The target was the ribonuclease P protein component from Bacillales.

Target sequence: MKRTYRLRNRRDFASVFKYGKSTANRYFVLYVLNKREEGSVRIGISVSKKVAKRAVDRNRVKRLVKEVVRQWIGQLPDGVDLIIIARKAAVGLNYRQTEQQLVHVFKKARLDVRDSDAPKR

Starting binder: QDEEEEAALKAIARRLMSEAVEEVEKAKGKGFEFDDDDDGGSDLVEVMIILFQKINDYLNDIDDESDETIERIIRVFHREARKFFAKLQ

Predicted starting complex, target first:
């Protein structure tokens, strides 16, 4: 995922936390800040040491989430900042399961995204 | 019962906020202030980031709660955090 779609700035991260709306399911918490401004969507991903002790496990969760979101970036609205937080149950999910649960929590947040298994031949 | 549960959650939120403030104050006294290209985040921004981490750690300690319970807890914490940060501006 290109840096223009990555939420990295500490100030912007704090703003999403401060002003955004939260939604959760068993696997993920999602913070959404609609800035009502120009600009591409930006996404931050957080996996704490309490979720997974080893860095390799945290990096695997981050990689799966990044790959899923990368497929959706064009479906997401402009001017929105997102933070995706993995919960403990998200550790050990495969790609398909990660996608299903991200689709679910995004729909709860009114960010309809298409499942990769959506209508195909 | 709901009043007692909400009051307990508010107390936890206030404790986490106090802890985040203390951690920022301790970090300022410990040393490295600018090792890398930092956007110059304010103490307020640093408090917010640490508080966010503490909230997420708390949520992982209660990972066996229902989605509804987790969302309610997050809403209470978010509301309390917004009040706290409005006072600091």

No experiment stands behind these structures or binding outcomes; all are computed predictions.

The first variant was G40D+D67Q. Binder G40 sat in a loop with no lasting target contact, while D67, in helix 3, lay against target N25 and hydrogen-bonded to the R26 backbone. The predicted effect on binding was detrimental. No reliable pose emerged, so contacts could not explain the loss.

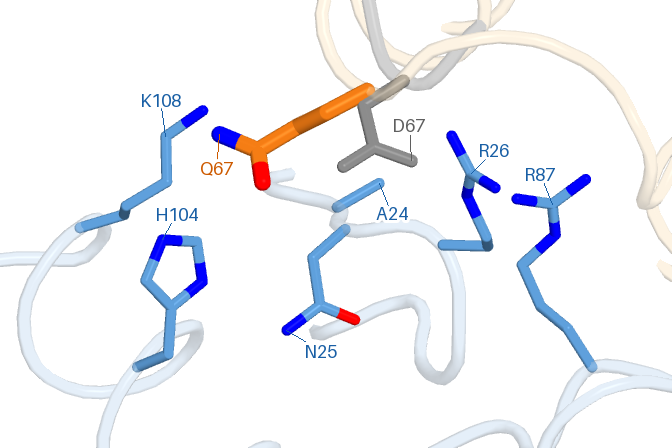
D67Q near target N25 and R26, with the old side chain gray, the new one orange and target residues blue. In every panel, a dashed line is a polar contact in that particular model; the text goes by what most predictions agree on, which may be fewer bonds.

D67E alone lengthened that same aspartate beside target N25 and R26. It was predicted to be neutral for binding. Glutamate kept both interactions and added a salt bridge to target K108, perhaps offset by binder E71 losing contact with target T23.

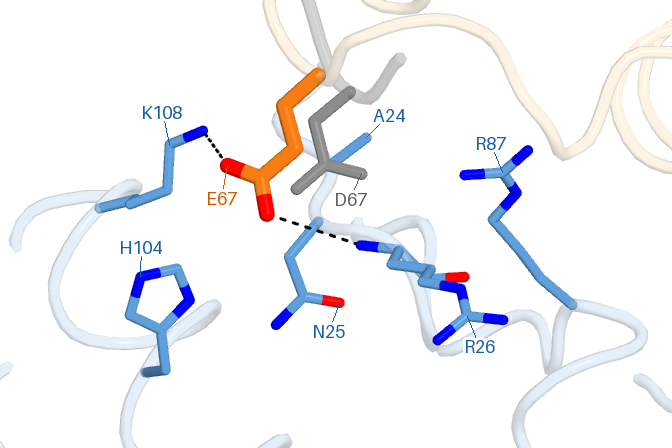
D67E beside target N25, R26 and K108.

N56S+D63Y+I70V changed a helix 2 residue resting on target I85, a loop residue grazing target R87 and K88, and a helix 3 residue against R87. Together they made for a worse predicted binder. The complex could not be modelled with confidence, leaving the cause open.

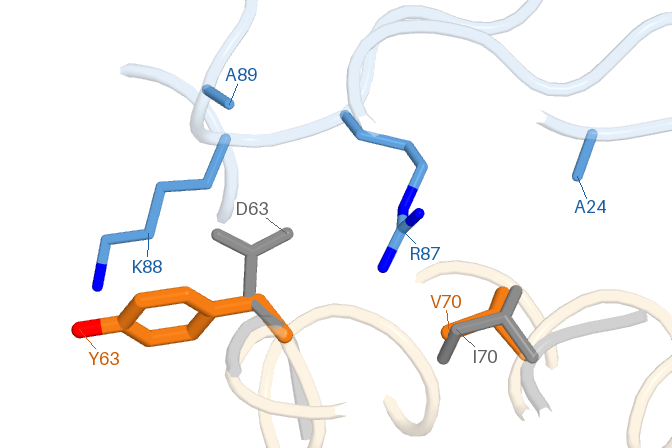
D63Y and I70V near target R87 and K88.

E46S+E71D shortened two glutamates. E46, in helix 2, formed a salt bridge with target R10; E71, in helix 3, met target T23 and A24 and paired with K108. No net effect on predicted binding followed. Both salt bridges disappeared, but S46 hydrogen-bonded to R10, D71 kept a bond to the A24 backbone, and binder A81 reached target F17, which may have compensated.

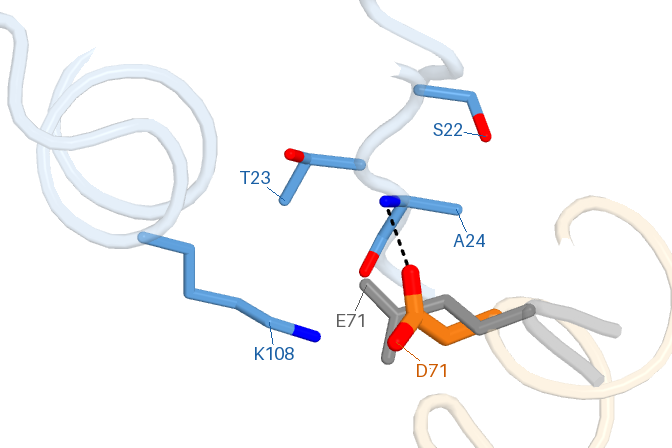
E71D beside target T23, A24 and K108.

In L51M+D61E+F85Y, the original helix 2 residues L51 and D61 contacted target F17 and K50, respectively, and F85 in helix 3 brushed target K18. The effect on computed binding was neutral. E61 preserved the salt bridge to K50 and Y85 settled against K18, but binder M51 and I55 lost hold of F17. Gains and losses may have cancelled.

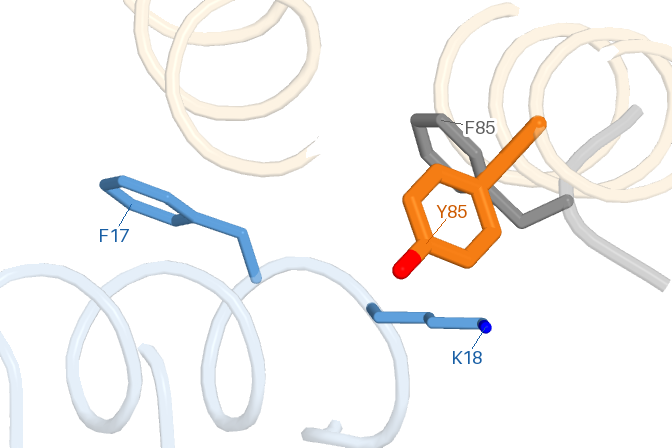
F85Y near target F17 and K18.

I70L+A81T altered helix 3, where I70 leaned on target R87 and A81 just reached target F17. The pair was neutral for predicted binding. Leucine, similar in size and hydrophobicity, apparently stood in for isoleucine against R87, while T81 made no lasting contact.

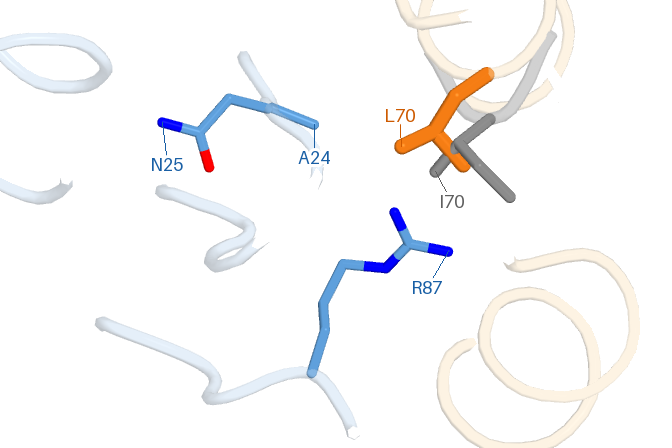
I70L near target A24, N25 and R87.

H78Y+R82K also lay in helix 3. H78 rested on target F17 and hydrogen-bonded to the F17 and K18 backbone, and R82 skimmed target K18 and Y19. The variant made for a worse predicted binder, leaving the starting design as the running best. Tyrosine may have been too bulky, but without a dependable pose neither mutation could be blamed.

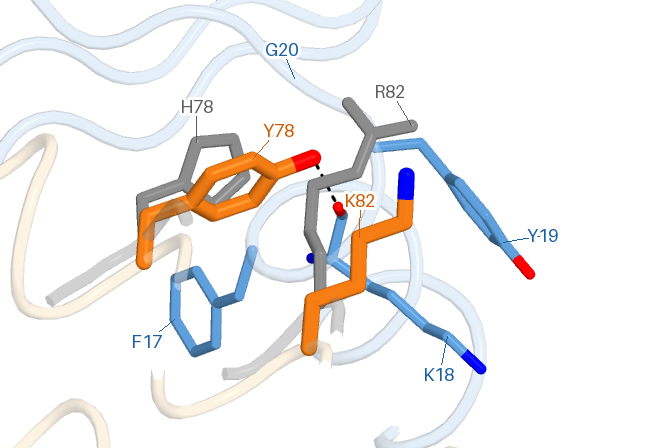
H78Y and R82K beside target F17, K18 and Y19.

Helix 2 was changed by I49Y+N60Q. I49 sat against target F13 and A14, while N60 only grazed target S48, V51 and A86 through K88. Enhanced binding was predicted, and this became the running best. Y49 lay against target R10 and F13. Q60 reached target K50 and V51 and hydrogen-bonded to the A86 and K88 backbone. Both the broad ring and the longer amide plausibly helped.

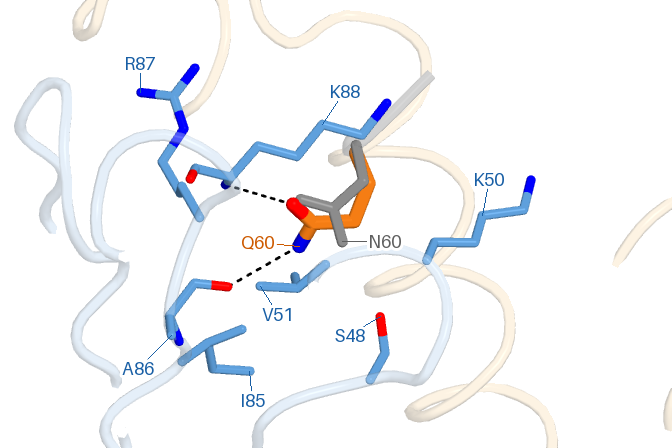
N60Q among target K50, V51, A86 and K88.

On that background, I62A trimmed a helix 2 residue in marginal contact with target R87. Its effect on modelled binding was detrimental. Alanine touched R87 just as lightly, so the contacts did not explain the result.

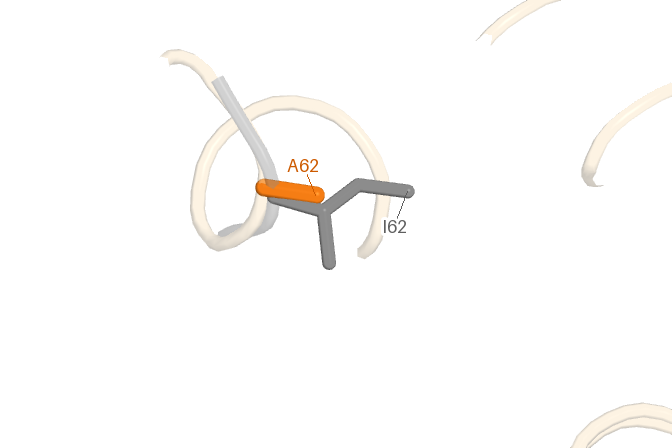
I62A, with no target residue near enough to draw.

I70A+H78Q+F85Y reworked helix 3. In the running best, I70 leaned on target R87, H78 only brushed target F17, K18 and G20, and F85 had no stable partner. The combination was predicted to be strongly favorable and was carried forward. Q78 rested on F17 and hydrogen-bonded to the F17 and G20 backbone. Y85 met K18, binder R82 closed onto target K18 and Y19, and A70 nearly let go of R87. A firmer grip on the target's F17 to G20 stretch was the likely benefit, though no mutation was isolated.

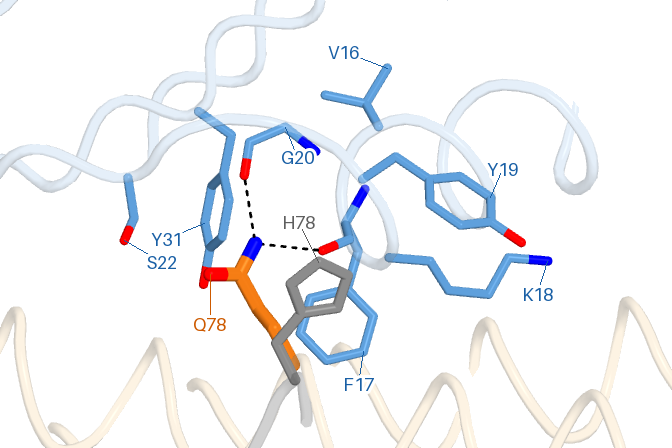
H78Q beside target F17, K18 and G20.

V45A+A81N replaced a helix 2 valine lying across target R10 and R11 and a helix 3 alanine now against target F17. It made for a far worse predicted binder. A45 retained only R11, N81 still met F17, and binder M48 lost target K18. Reduced nonpolar contact, a polar amide against an aromatic ring, or both could have been responsible.

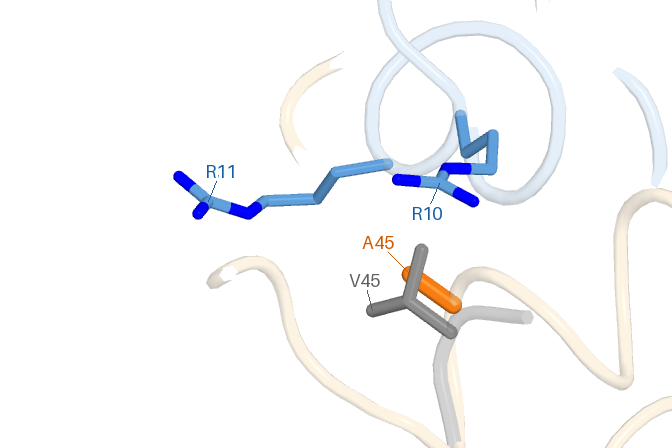
V45A next to target R10 and R11.

F34E+D37V changed two loop residues that had no persistent contact with the target. No net change in binding was predicted. Neither replacement engaged the target, which probably explained the indifference.

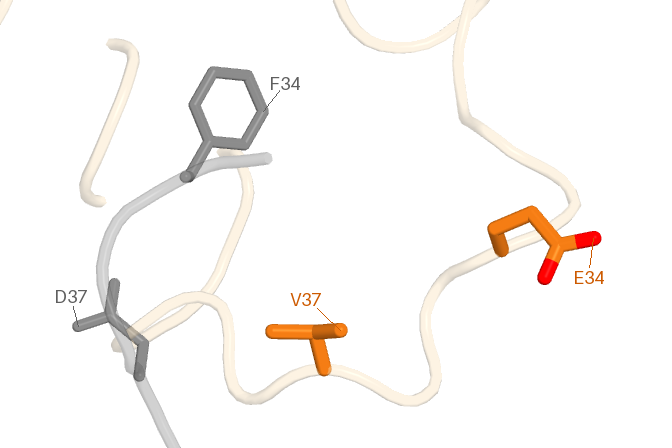
F34E and D37V, with the old binder overlaid on the new pose and no target residue nearby.

F34W+D63A revisited the unengaged F34 and removed a loop aspartate that now held target R87 through a salt bridge and a backbone hydrogen bond. The computed effect on binding was neutral. W34 found no partner and A63 merely grazed R87, suggesting that those polar links contributed little overall.

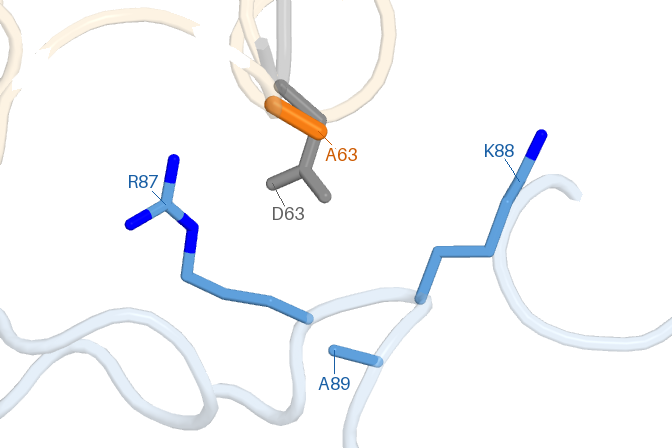
D63A near target R87, K88 and A89.

Q60H+R75E replaced the glutamine spanning target K50, V51, A86 and K88, along with a helix 3 arginine skimming target S22. The pair was unfavorable for predicted binding. H60 stayed against K50 and V51 but lacked the hydrogen bonds to the target backbone, and E75 made no steady contact. The missing bonds were a plausible cause, although the charge reversal could also have mattered.

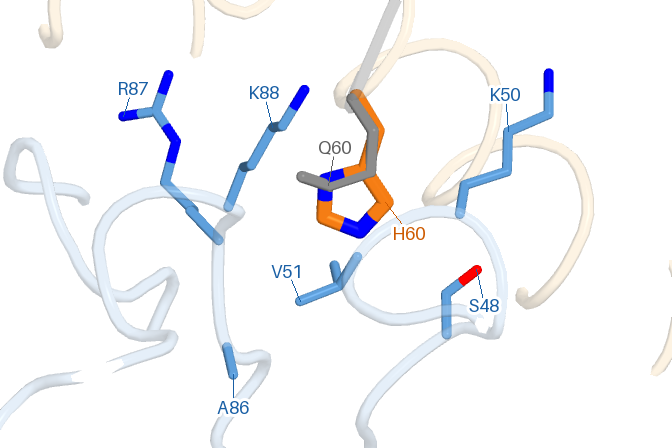
Q60H among target K50, V51, A86 and K88.

E65S removed a charge from a binder loop at the fringe of target R87. It made for an essentially unchanged binder in the prediction. Serine remained just as peripheral, so the glutamate had probably added little.

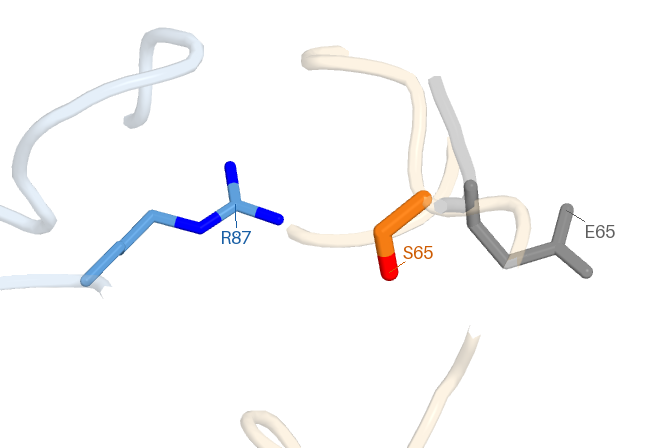
E65S near target R87.

Y49L took away the helix 2 ring lying against target R10 and F13. Impaired binding was predicted. Leucine touched both, plus target A14, but binder E46 no longer lay against R10, binder F52 left target I85, and binder Q60 lost its bond to target A86. Tyrosine therefore seemed to help seat the whole helix.

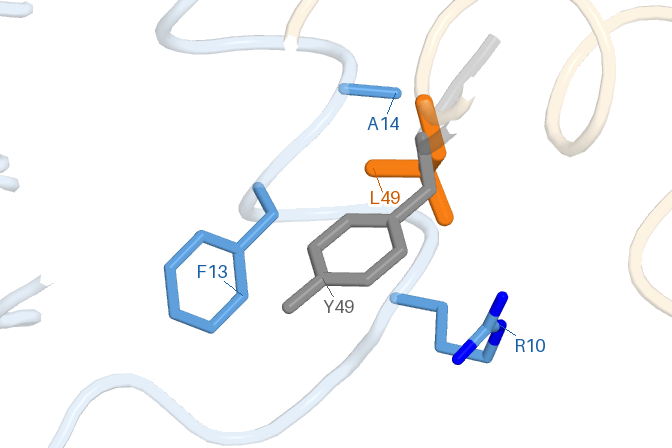
Y49L beside target R10, F13 and A14.

A70Y enlarged the helix 3 alanine that scarcely reached target R87. The effect on predicted binding was favorable, and the variant became the running best. Y70 lay against R87, probably because an aromatic face suits arginine's flat, charged group. Binder Q78 replaced F52 against target Y31, while binder D67 and I74 lost target A24 and S22, respectively.

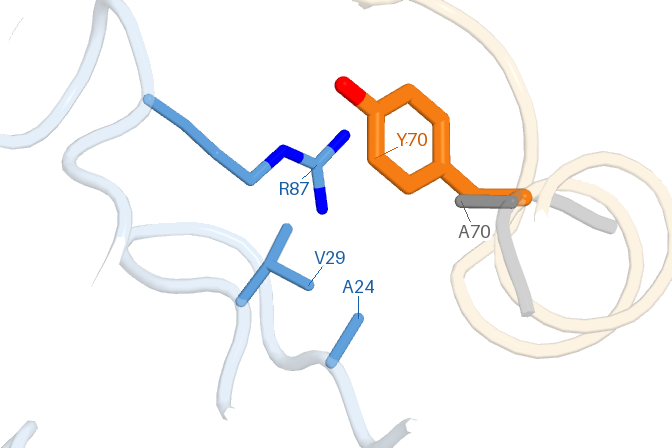
A70Y near target A24, V29 and R87.

Y70W put a larger ring system in place of that tyrosine against target R87. It was computed to be unfavorable for binding. W70 kept R87 and reached target V29, but binder I74 lost V29, and binder Q78 lost its hydrogen bond to target S22 and its contact with Y31. The extra bulk may have unsettled the rest of helix 3.

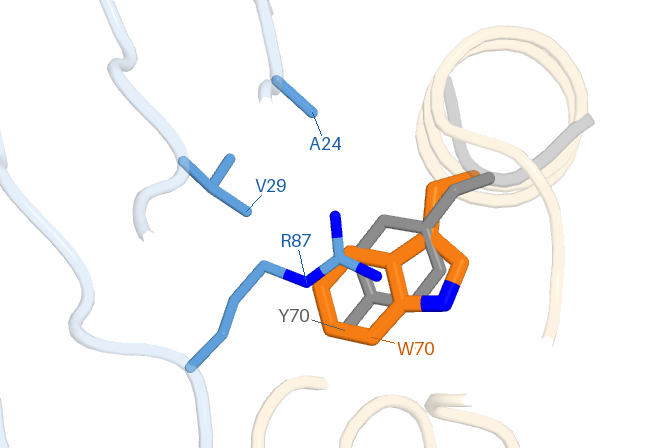
Y70W near target A24, V29 and R87.

The best design overall carried I49Y+N60Q+I70Y+H78Q+F85Y. It had a confidently modelled interface and was predicted to bind far better than the start.

Final binder: QDEEEEAALKAIARRLMSEAVEEVEKAKGKGFEFDDDDDGGSDLVEVMYILFQKINDYLQDIDDESDETYERIIRVFQREARKFYAKLQ

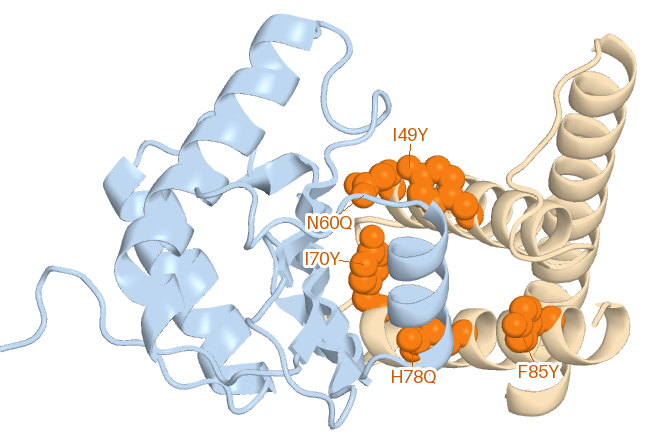
The final complex, with the target pale blue, the binder pale orange and side chains differing from the start as orange spheres.

The predictions favored a binder that combined nonpolar contacts with hydrogen bonds to the target backbone. In helix 2, that meant tyrosine at 49 against target R10 and F13, and glutamine at 60 reaching target K50, V51 and K88. In helix 3, it meant tyrosine at 70 on target R87, glutamine at 78 bonding to the target's F17 and G20 backbone, and tyrosine at 85 on target K18. Of these choices, only Y49 and Y70 were supported by single mutations. Binder F52, I55 and I74 covered the hydrophobic patch of target F17, V29, Y31, I83 and I85, but were never varied.

The predictions argued against leucine at binder position 49, alanine at 62 and tryptophan at 70. The combinations to avoid were G40D+D67Q, N56S+D63Y+I70V, H78Y+R82K, Q60H+R75E and especially V45A+A81N. Despite the target's many basic residues, variants that added or removed salt bridges at binder positions 46, 63, 67 and 71 left predicted binding about the same.